User: The target is a hydrogenase maturation protease from Actinomycetota, possibly a single domain of it: MTGEVLVGGIGLPWLRDLDFGTKFIERVENLPWPEGVLLEDLSYAAHRVLHRLQEIVPSKVVLVGAMPRDVDPPGTVRRYRLDLTPPPPEEVHDRLSESVGGIIDLDHTLAVVRYWQALPVDTTVIEVEPEDRAFGLGFSDPVEQAVEEVLRLVREEVGVTGVPG

The starting binder is this nanobody: QVQLQESGGGLVQAGGSLRLSCAASGNVFGIYVGGWYRQAPGKEREFVASILFNGYPNYADSVKGRFTISRDNAKNTVYLQMNSLKPEDTAVYYCAVAAYLRDDIYEPYLYWGQGTQVTVSS

Computed backbone of the complex, before any changes:
């Protein structure tokens, strides 16, 4: 039996709720997880995320982050299967040129890795609607309250059932 | 390393204006996010305003509409234009910058200025 499951966090450092992916991984990575589950902070340049995926070649990916969609209340958790249709090359170029130092948000990362077809068909995104996007550390109350639900959903995706722990 | 040079504070009458500047120098590749916090005597340091690498600003509710944050990427400098100043704005204003270094472009690092006194008299 082979094939690792990658749980990746994507966050924007120093931007409070927008750093959800990074801080979530930091908070939960030392909890017990099934063998073959990797939890990693992927909050770095999209080309490095691409290279990391090519190194691991995971059978399943779960991506966690905050992304403002502005249609739901703050703290809302959304889970969806990622559509792997590659974006047009012009969109990828535009997204890359928007980055500084190579740290990019969830949508930018998804565009790049979809273009290069680096993701397995079994790819799920779990995202949180942010409230506070200011310069600083720590989550707003609604996003802090979402951590438990995000953890539960991640455990479901990687095959942990029943009682946490 | 990175050095922050702050300027623009001082004494002003209520209703007046000041412009703060914060220039990052040294081994700076670029500013990821920059902004200001302020601290009045006996109070905790509070967020004032920030501006992201792509120009998106954020403001505390207490300053929204009166303060404008901006940046000049060529000079690695952030600016805070403070209009319609009130005595309640009196505080030490601290520039904060998270910046990428020329020899480590993968992780931004936080730097703080020494602080600039702003005093608004009635």
């Amino acid at each position: 039996m082979t094939g690792e499951v990658l749980v990746g966090g994507i966050g924007l450092p120093w931007l409070r709720d927008l750093d959800f992916g990074t801080k979530f991984i930091e908070r939960v990575e030392n909890l017990p997880w099934p063998e073959g589950v990797l939890l990693e902070d992927l909050s770095y340049a999209a080309h490095r995320v691409l290279h990391r995926l090519q190194e691991i070649v995971p059978s399943k990916v779960v991506l966690v982050g905050a992304m403002p969609r502005d249609v739901d209340p703050p703290g809302t958790v959304r889970r969806y299967r990622l559509d792997l249709t590659p974006p047009p090359p012009e969109e990828v170029h535009d997204r890359l040129s928007e980055s500084v130092g190579g740290i990019i948000d969830l949508d930018h990362t998804l565009a790049v890795v979809r273009y290069w077809q680096a993701l397995p068909v079994d790819t799920t995104v779990i995202e949180v609607e942010p409230e506070d996007r200011a310069f600083g550390l720590g989550f707003s109350d609604p996003v802090e309250q979402a951590v438990e639900e995000v953890l539960r959903l991640v455990r479901e995706e990687v095959g942990v059932t029943g009682v946490p722990g | 390393q990175v050095q922050l040079q702050e300027s623009g504070g001082g004494l002003v009458q209520a209703g007046g204006s000041l412009r703060l500047s914060c220039a990052a120098s040294g081994n700076v590749f670029g500013i990821y996010v920059g902004g200001w916090y302020r601290q009045a005597p006996g109070k905790e340091r509070e967020f004032v305003a920030s501006i992201l690498f792509n120009g998106y600003p954020n403001y505390a509710d207490s300053v929204k509409g009166r303060f404008t944050i901006s940046r000049d990427n060529a000079k690695n400098t952030v600016y805070l234009q403070m209009n319609s100043l009130k005595p309640e704005d009196t505080a030490v204003y601290y520039c904060a910058v998270a910046a990428y270094l020329r020899d480590d472009i993968y992780e931004p690092y936080l730097y703080w200025g020494q602080g600039t006194q702003v005093t608004v008299s009635s």

Where do they meet?

Expert: Mostly on target loops. The target's P13, W14, L15 and F135 offer a hydrophobic patch, covered by binder residues including Y32, V33, S50, A96, A98 and L110. Binder Y32 and Y37 hydrogen-bond to the backbone of target P13 and F135 respectively, and CDR3 also reaches the target's G101 loop and helical R48. Numbering is sequential along each chain, not an antibody scheme. All structures and changes in binding here are computed, not measured.

User: How does N54->R + N58->S + I105->P change affinity for the target?

Expert: It is predicted to lower it, so the starting design remains the reference, meaning the best so far. Binder S58 still lies against target A134 but lacks the asparagine's hydrogen bond to the R133 backbone, although binder S50 gains one to target F135. The new arginine only grazes the target, and the proline makes no lasting contact.

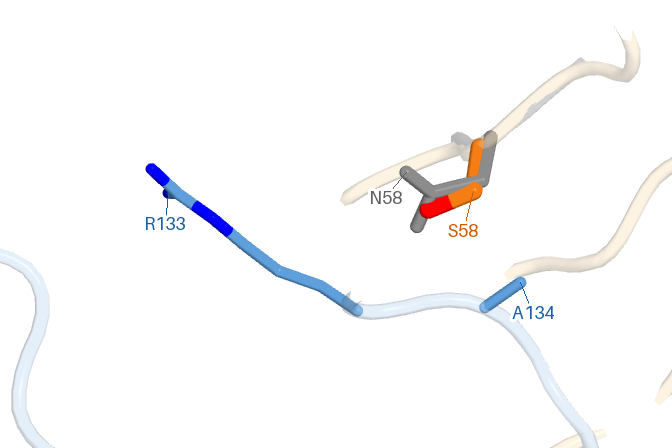
Binder N58->S beside target R133 and A134, with the old side chain gray, the new one orange and target residues blue. Throughout, dashed lines are the polar contacts of just the one model drawn; the text goes by what most predictions agree on, which may be fewer bonds.

User: Is binding preserved, improved, or reduced following N58->S + I105->P + L110->Q?

Expert: Greatly reduced, in the prediction, with no reliable placement of the binder. In the reference, L110 covers target W14 and F135. Polar glutamine may suit those rings poorly, but this candidate does not isolate it.

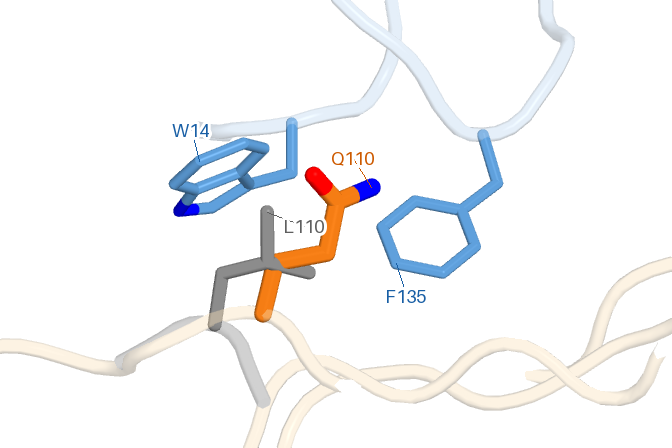
Binder L110->Q with target W14 and F135.

User: What happens to binding in the S50->N + A98->V + Y106->F candidate?

Expert: Predicted binding drops sharply, and the new contacts are too uncertain to read. Binder S50 and A98 originally sit against target F135, so larger replacements may crowd it. Phenylalanine also removes the hydroxyl from the binder's ring beside target R48.

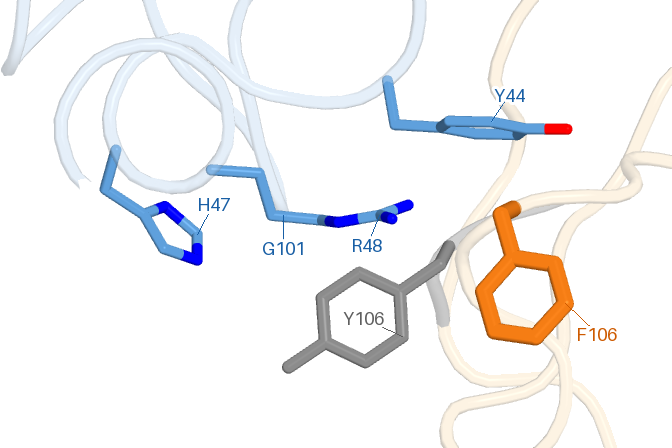
Binder Y106->F with target Y44, H47, R48 and G101.

User: How does F29->Y + N58->S + Y106->E change affinity?

Expert: It is expected to raise it, and this candidate becomes the reference. Where tyrosine simply leans on target R48, binder E106 adds a salt bridge. Binder S58 gives up the hydrogen bond to target R133, but S50 gains one to the target's F135 backbone and Y56 now meets R133. Binder Y29 makes only glancing contact. No single mutation can take the credit.

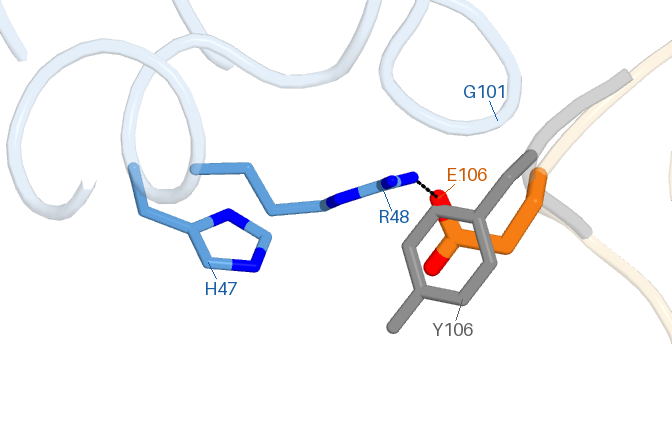
Binder Y106->E with target H47, R48 and G101.

User: Does E106->R + E107->M preserve, improve, or reduce binding?

Expert: Predicted binding is roughly preserved, and the reference stays. The salt bridge with target R48 gives way to two positive charges close together, while binder position 107 only brushes target I103 either way. Tolerance of this reversal suggests that the bridge is not essential.

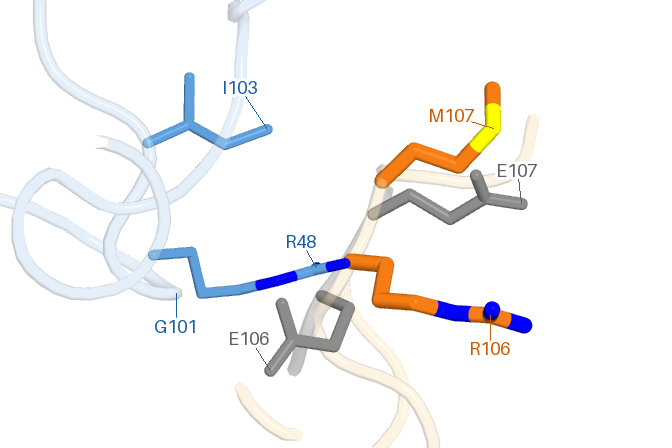
Binder E106->R + E107->M with target R48, G101 and I103.

User: What happens to binding with N54->R + I105->P + L110->Q?

Expert: It stays about level in the prediction, so these mutations are not kept. Binder Q110 loses most of leucine's contact with target W14 and F135, and binder Y32 and S50 lose their hydrogen bonds. However, R54, at a previously idle position, forms a salt bridge with target D105 and rests against I104 and H108, despite the target's nearby R95. These gains may offset the losses.

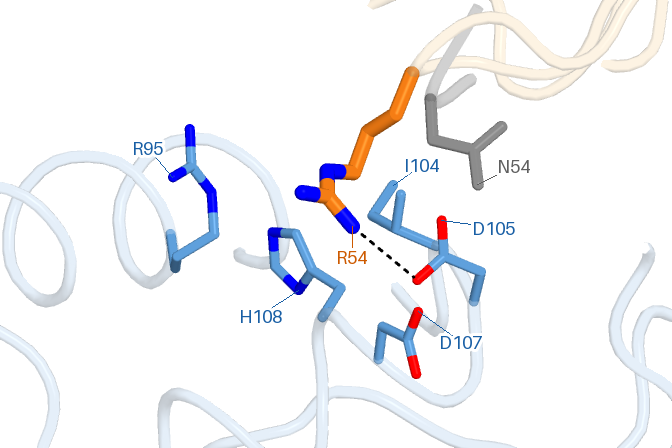
Binder N54->R with target R95, I104, D105 and H108, the old binder overlaid on the new pose.

User: How does L52->K + L110->K affect affinity?

Expert: It lowers the computed affinity greatly. The lysines keep the leucines' partners, target L15 for position 52 and target W14 and F135 for 110, so lost contacts do not explain it. One plausible cost is burying charged groups against a hydrophobic surface.

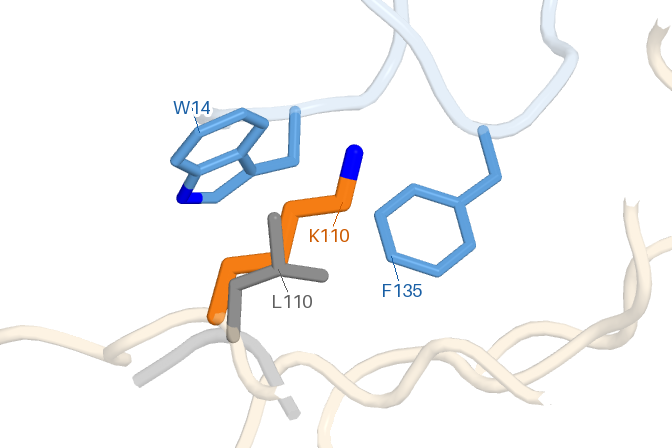
Binder L110->K with target W14 and F135.

User: Is binding preserved, improved, or reduced after L52->D + I105->P?

Expert: Improved, by prediction, and both mutations enter the reference. Binder D52 still touches target L15, and its neighbour F53 now settles against target L12 and L15. P105 gives up isoleucine's faint contact with target G101 and G102. Aspartate may let F53 reposition, or proline may stiffen CDR3, but their effects cannot be separated.

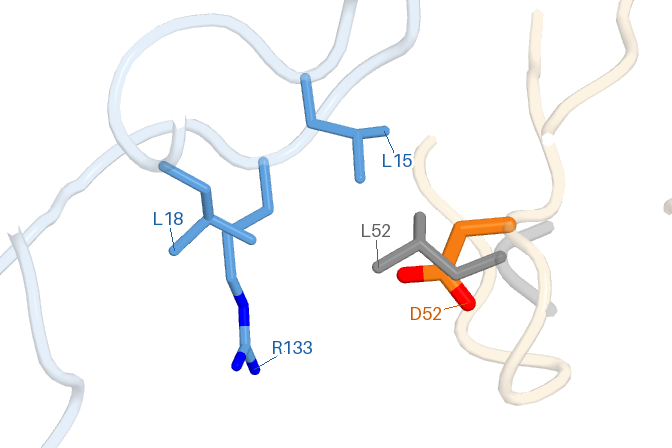
Binder L52->D with target L15, L18 and R133.

User: What becomes of binding in the V33->I + F53->V + A96->G candidate?

Expert: It is predicted to go down. Binder I33 adds contact with target W14, but V53 no longer holds target L12 and L15. Binder G96 scarcely reaches target F135, and A98 loses its contact with that ring too. Thinner hydrophobic coverage probably outweighs the gain.

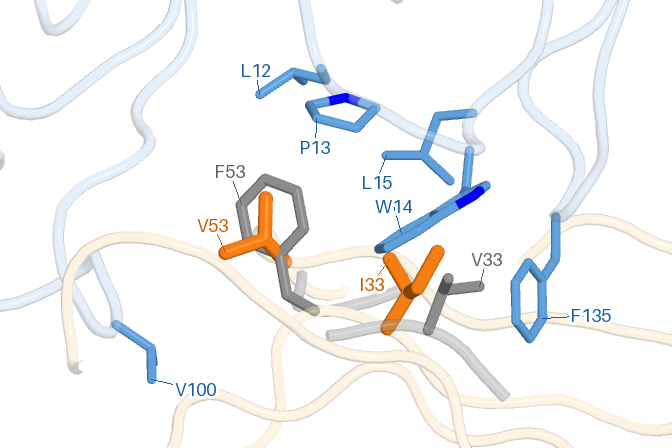
Binder V33->I + F53->V with target L12, W14, L15 and F135.

User: How does S50->A + S58->A + L110->Q change affinity?

Expert: Modelled affinity falls steeply, and no dependable complex emerges. Alanine lacks the hydroxyl that binder S50 can offer the target's F135 backbone, and glutamine replaces the leucine covering target W14 and F135. Both may loosen the hold on the same patch.

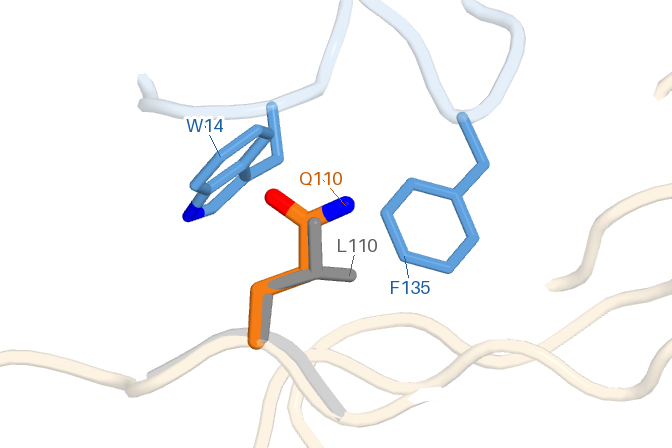
Binder L110->Q with target W14 and F135, the candidate overlaid on the earlier design's pose.

User: Is binding preserved, improved, or reduced with S50->Y + S58->T + Y100->T?

Expert: Much reduced, according to the prediction, leaving the binder's position unresolved. Binder Y100 has no stable target contact in the reference, whereas S50 fits against target F135 and S58 against A134. A bulky tyrosine at 50 is therefore a reasonable suspect.

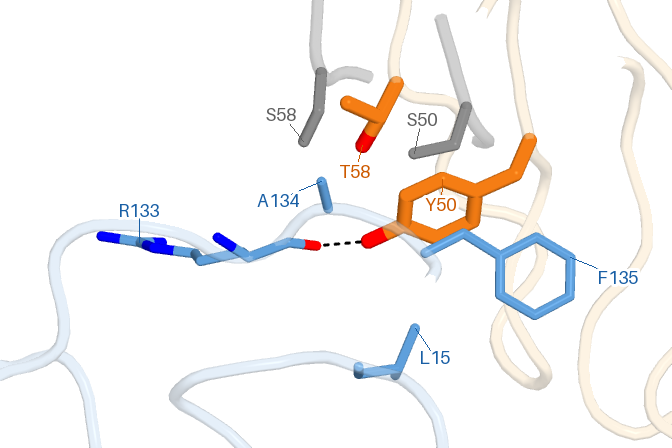
Binder S50->Y + S58->T with target L15, R133, A134 and F135.

User: What happens to binding with G35->M + F53->M + S58->Y?

Expert: It is expected to fall a long way. Binder M35 reaches target F135 and Y58 spreads over target R133 and A134, but the binder shifts, and its S50 and A96 lose hold of F135. M53 also retains little of phenylalanine's contact with the target leucines. The added bulk seems to displace the existing fit.

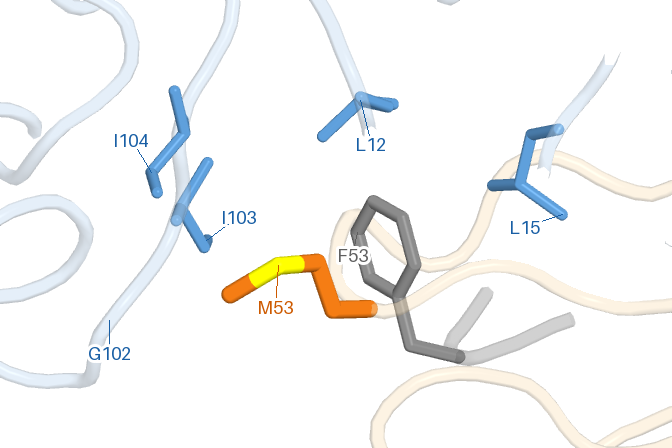
Binder F53->M with target L12, L15 and I103.

User: How does V33->F + S50->L + S58->V alter affinity?

Expert: It lowers predicted affinity severely, with no trustworthy arrangement to inspect. Binder V33 and S50 both border target F135 in the reference. Enlarging them may leave too little room for its ring, and leucine's side chain cannot hydrogen-bond.

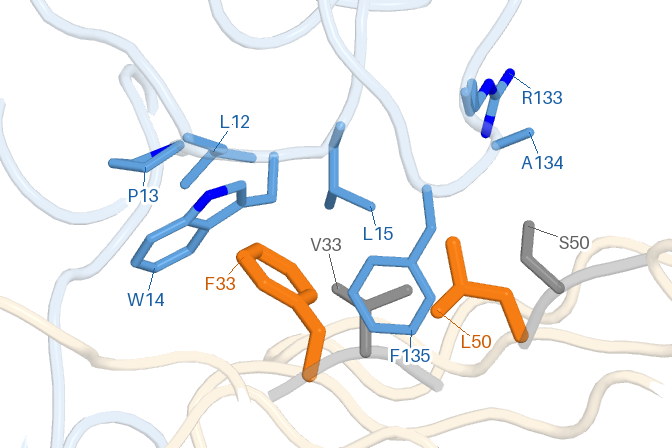
Binder V33->F + S50->L with target L12 to L15 and R133 to F135.

User: Does Y29->E + D52->Y preserve, improve, or reduce binding?

Expert: It reduces computed binding. Binder Y52 touches target L12 as well as L15 and hydrogen-bonds to the target's I103 backbone, but binder F53 loses L15. E29 also drops a marginal contact with target G101. The new tyrosine may compete with F53 for the same surface.

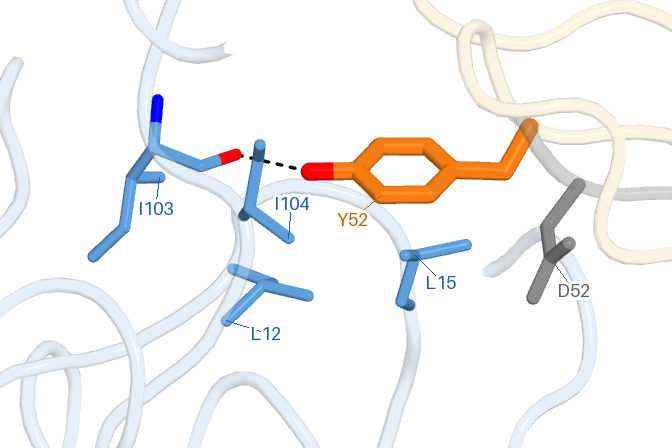
Binder D52->Y with target L12, L15, I103 and I104.

User: What happens to binding in the S50->I + V97->Y candidate?

Expert: The prediction is a large drop, without a credible bound structure. Isoleucine puts a branched, nonpolar group where binder S50 hydrogen-bonds to target F135. Binder V97 hardly meets that residue, so tyrosine there might instead disturb the nanobody's own packing.

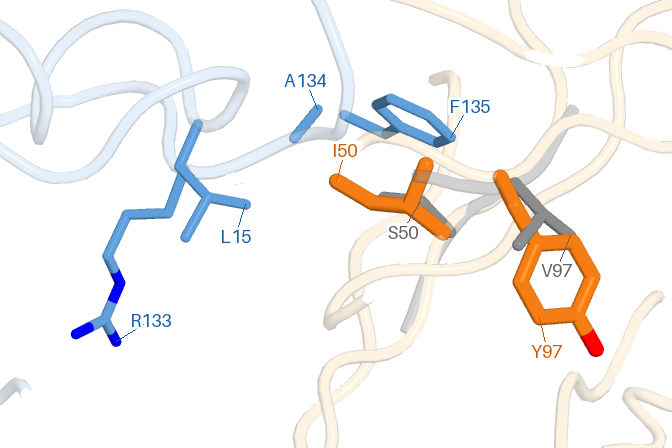
Binder S50->I + V97->Y with target L15 and R133 to F135, the candidate overlaid on the earlier design's pose.

User: How does Y32->F + S50->T + D52->V change affinity?

Expert: It is predicted to lower it greatly, and the binder cannot be placed with confidence. Phenylalanine keeps the ring that binder Y32 lays over target P13, W14 and L15, but has no hydroxyl for the P13 backbone. Threonine's extra methyl may also crowd target F135.

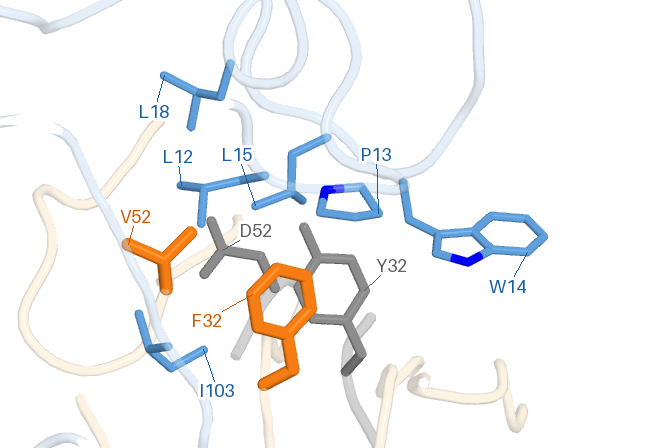
Binder Y32->F + D52->V with target L12 to L15, L18 and I103.

User: Is binding preserved, improved, or reduced following Y29->T + S58->F + A98->W?

Expert: Strongly reduced, as modelled, and the bound geometry is unclear. Binder A98 tucks against target W14 and F135, and S58 against target A134. Large aromatic side chains probably do not fit that arrangement.

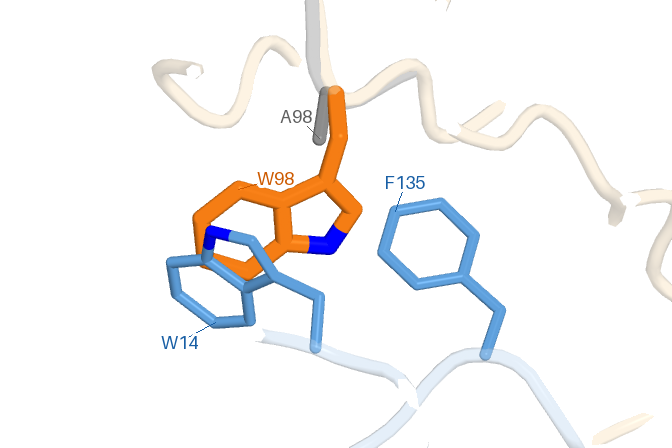
Binder A98->W with target W14 and F135, the candidate overlaid on the earlier design's pose.

User: What happens to binding with Y29->F + A98->G?

Expert: Predicted binding goes far down. Binder F29 sits closer to target G101, but G98 loses nearly all of alanine's contact with target W14 and F135, and binder F53 slips off target L15. Since F29 merely restores the starting residue, the missing methyl at 98 is the likelier cause.

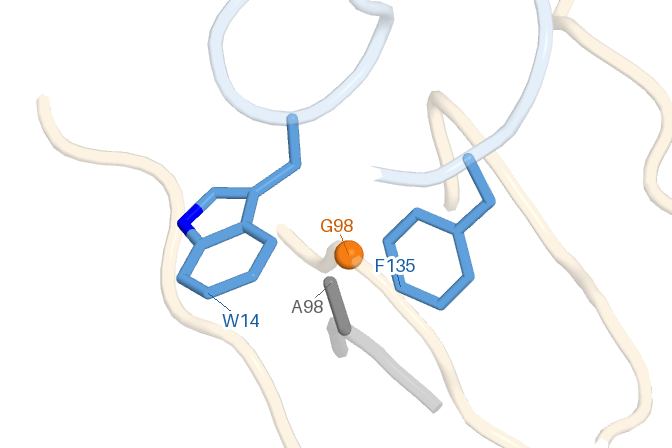
Binder A98->G with target W14 and F135.

User: Which design is best overall?

Expert: The one carrying F29->Y + L52->D + N58->S + I105->P + Y106->E. It is predicted to bind far better than the start, with moderate confidence in its modelled interface.

Its sequence is: QVQLQESGGGLVQAGGSLRLSCAASGNVYGIYVGGWYRQAPGKEREFVASIDFNGYPSYADSVKGRFTISRDNAKNTVYLQMNSLKPEDTAVYYCAVAAYLRDDPEEPYLYWGQGTQVTVSS

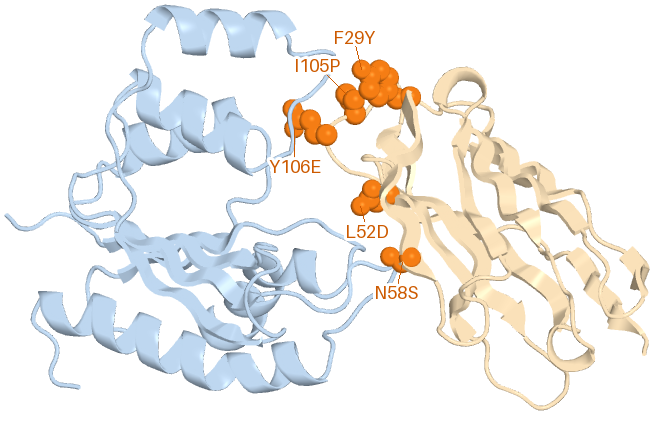
The whole final complex, with the target pale blue, the binder pale orange and side chains that differ from the start as orange spheres.

User: What does this target want from a binder?

Expert: The predictions favor a close hydrophobic fit around target W14, L15 and F135: valine at binder position 33, alanines at 96 and 98, leucine at 110, and phenylalanine at 53 against target L12 and L15. They also favor hydroxyls at Y32, Y37 and S50, which can hydrogen-bond to the target's loop backbone. The best design adds aspartate at 52, serine at 58, proline at 105 and glutamate at 106, though each arrives with other mutations and the salt bridge to target R48 appears dispensable.

They argue against bulk around target F135, glycine at binder 96 or 98, and the lysine pair at 52 and 110. Glutamine at 110 breaks even only alongside R54 and its new contacts. These are inferences from combined mutations, but the most consistent is to keep a small serine at binder position 50, since every candidate replacing it is predicted to bind far worse.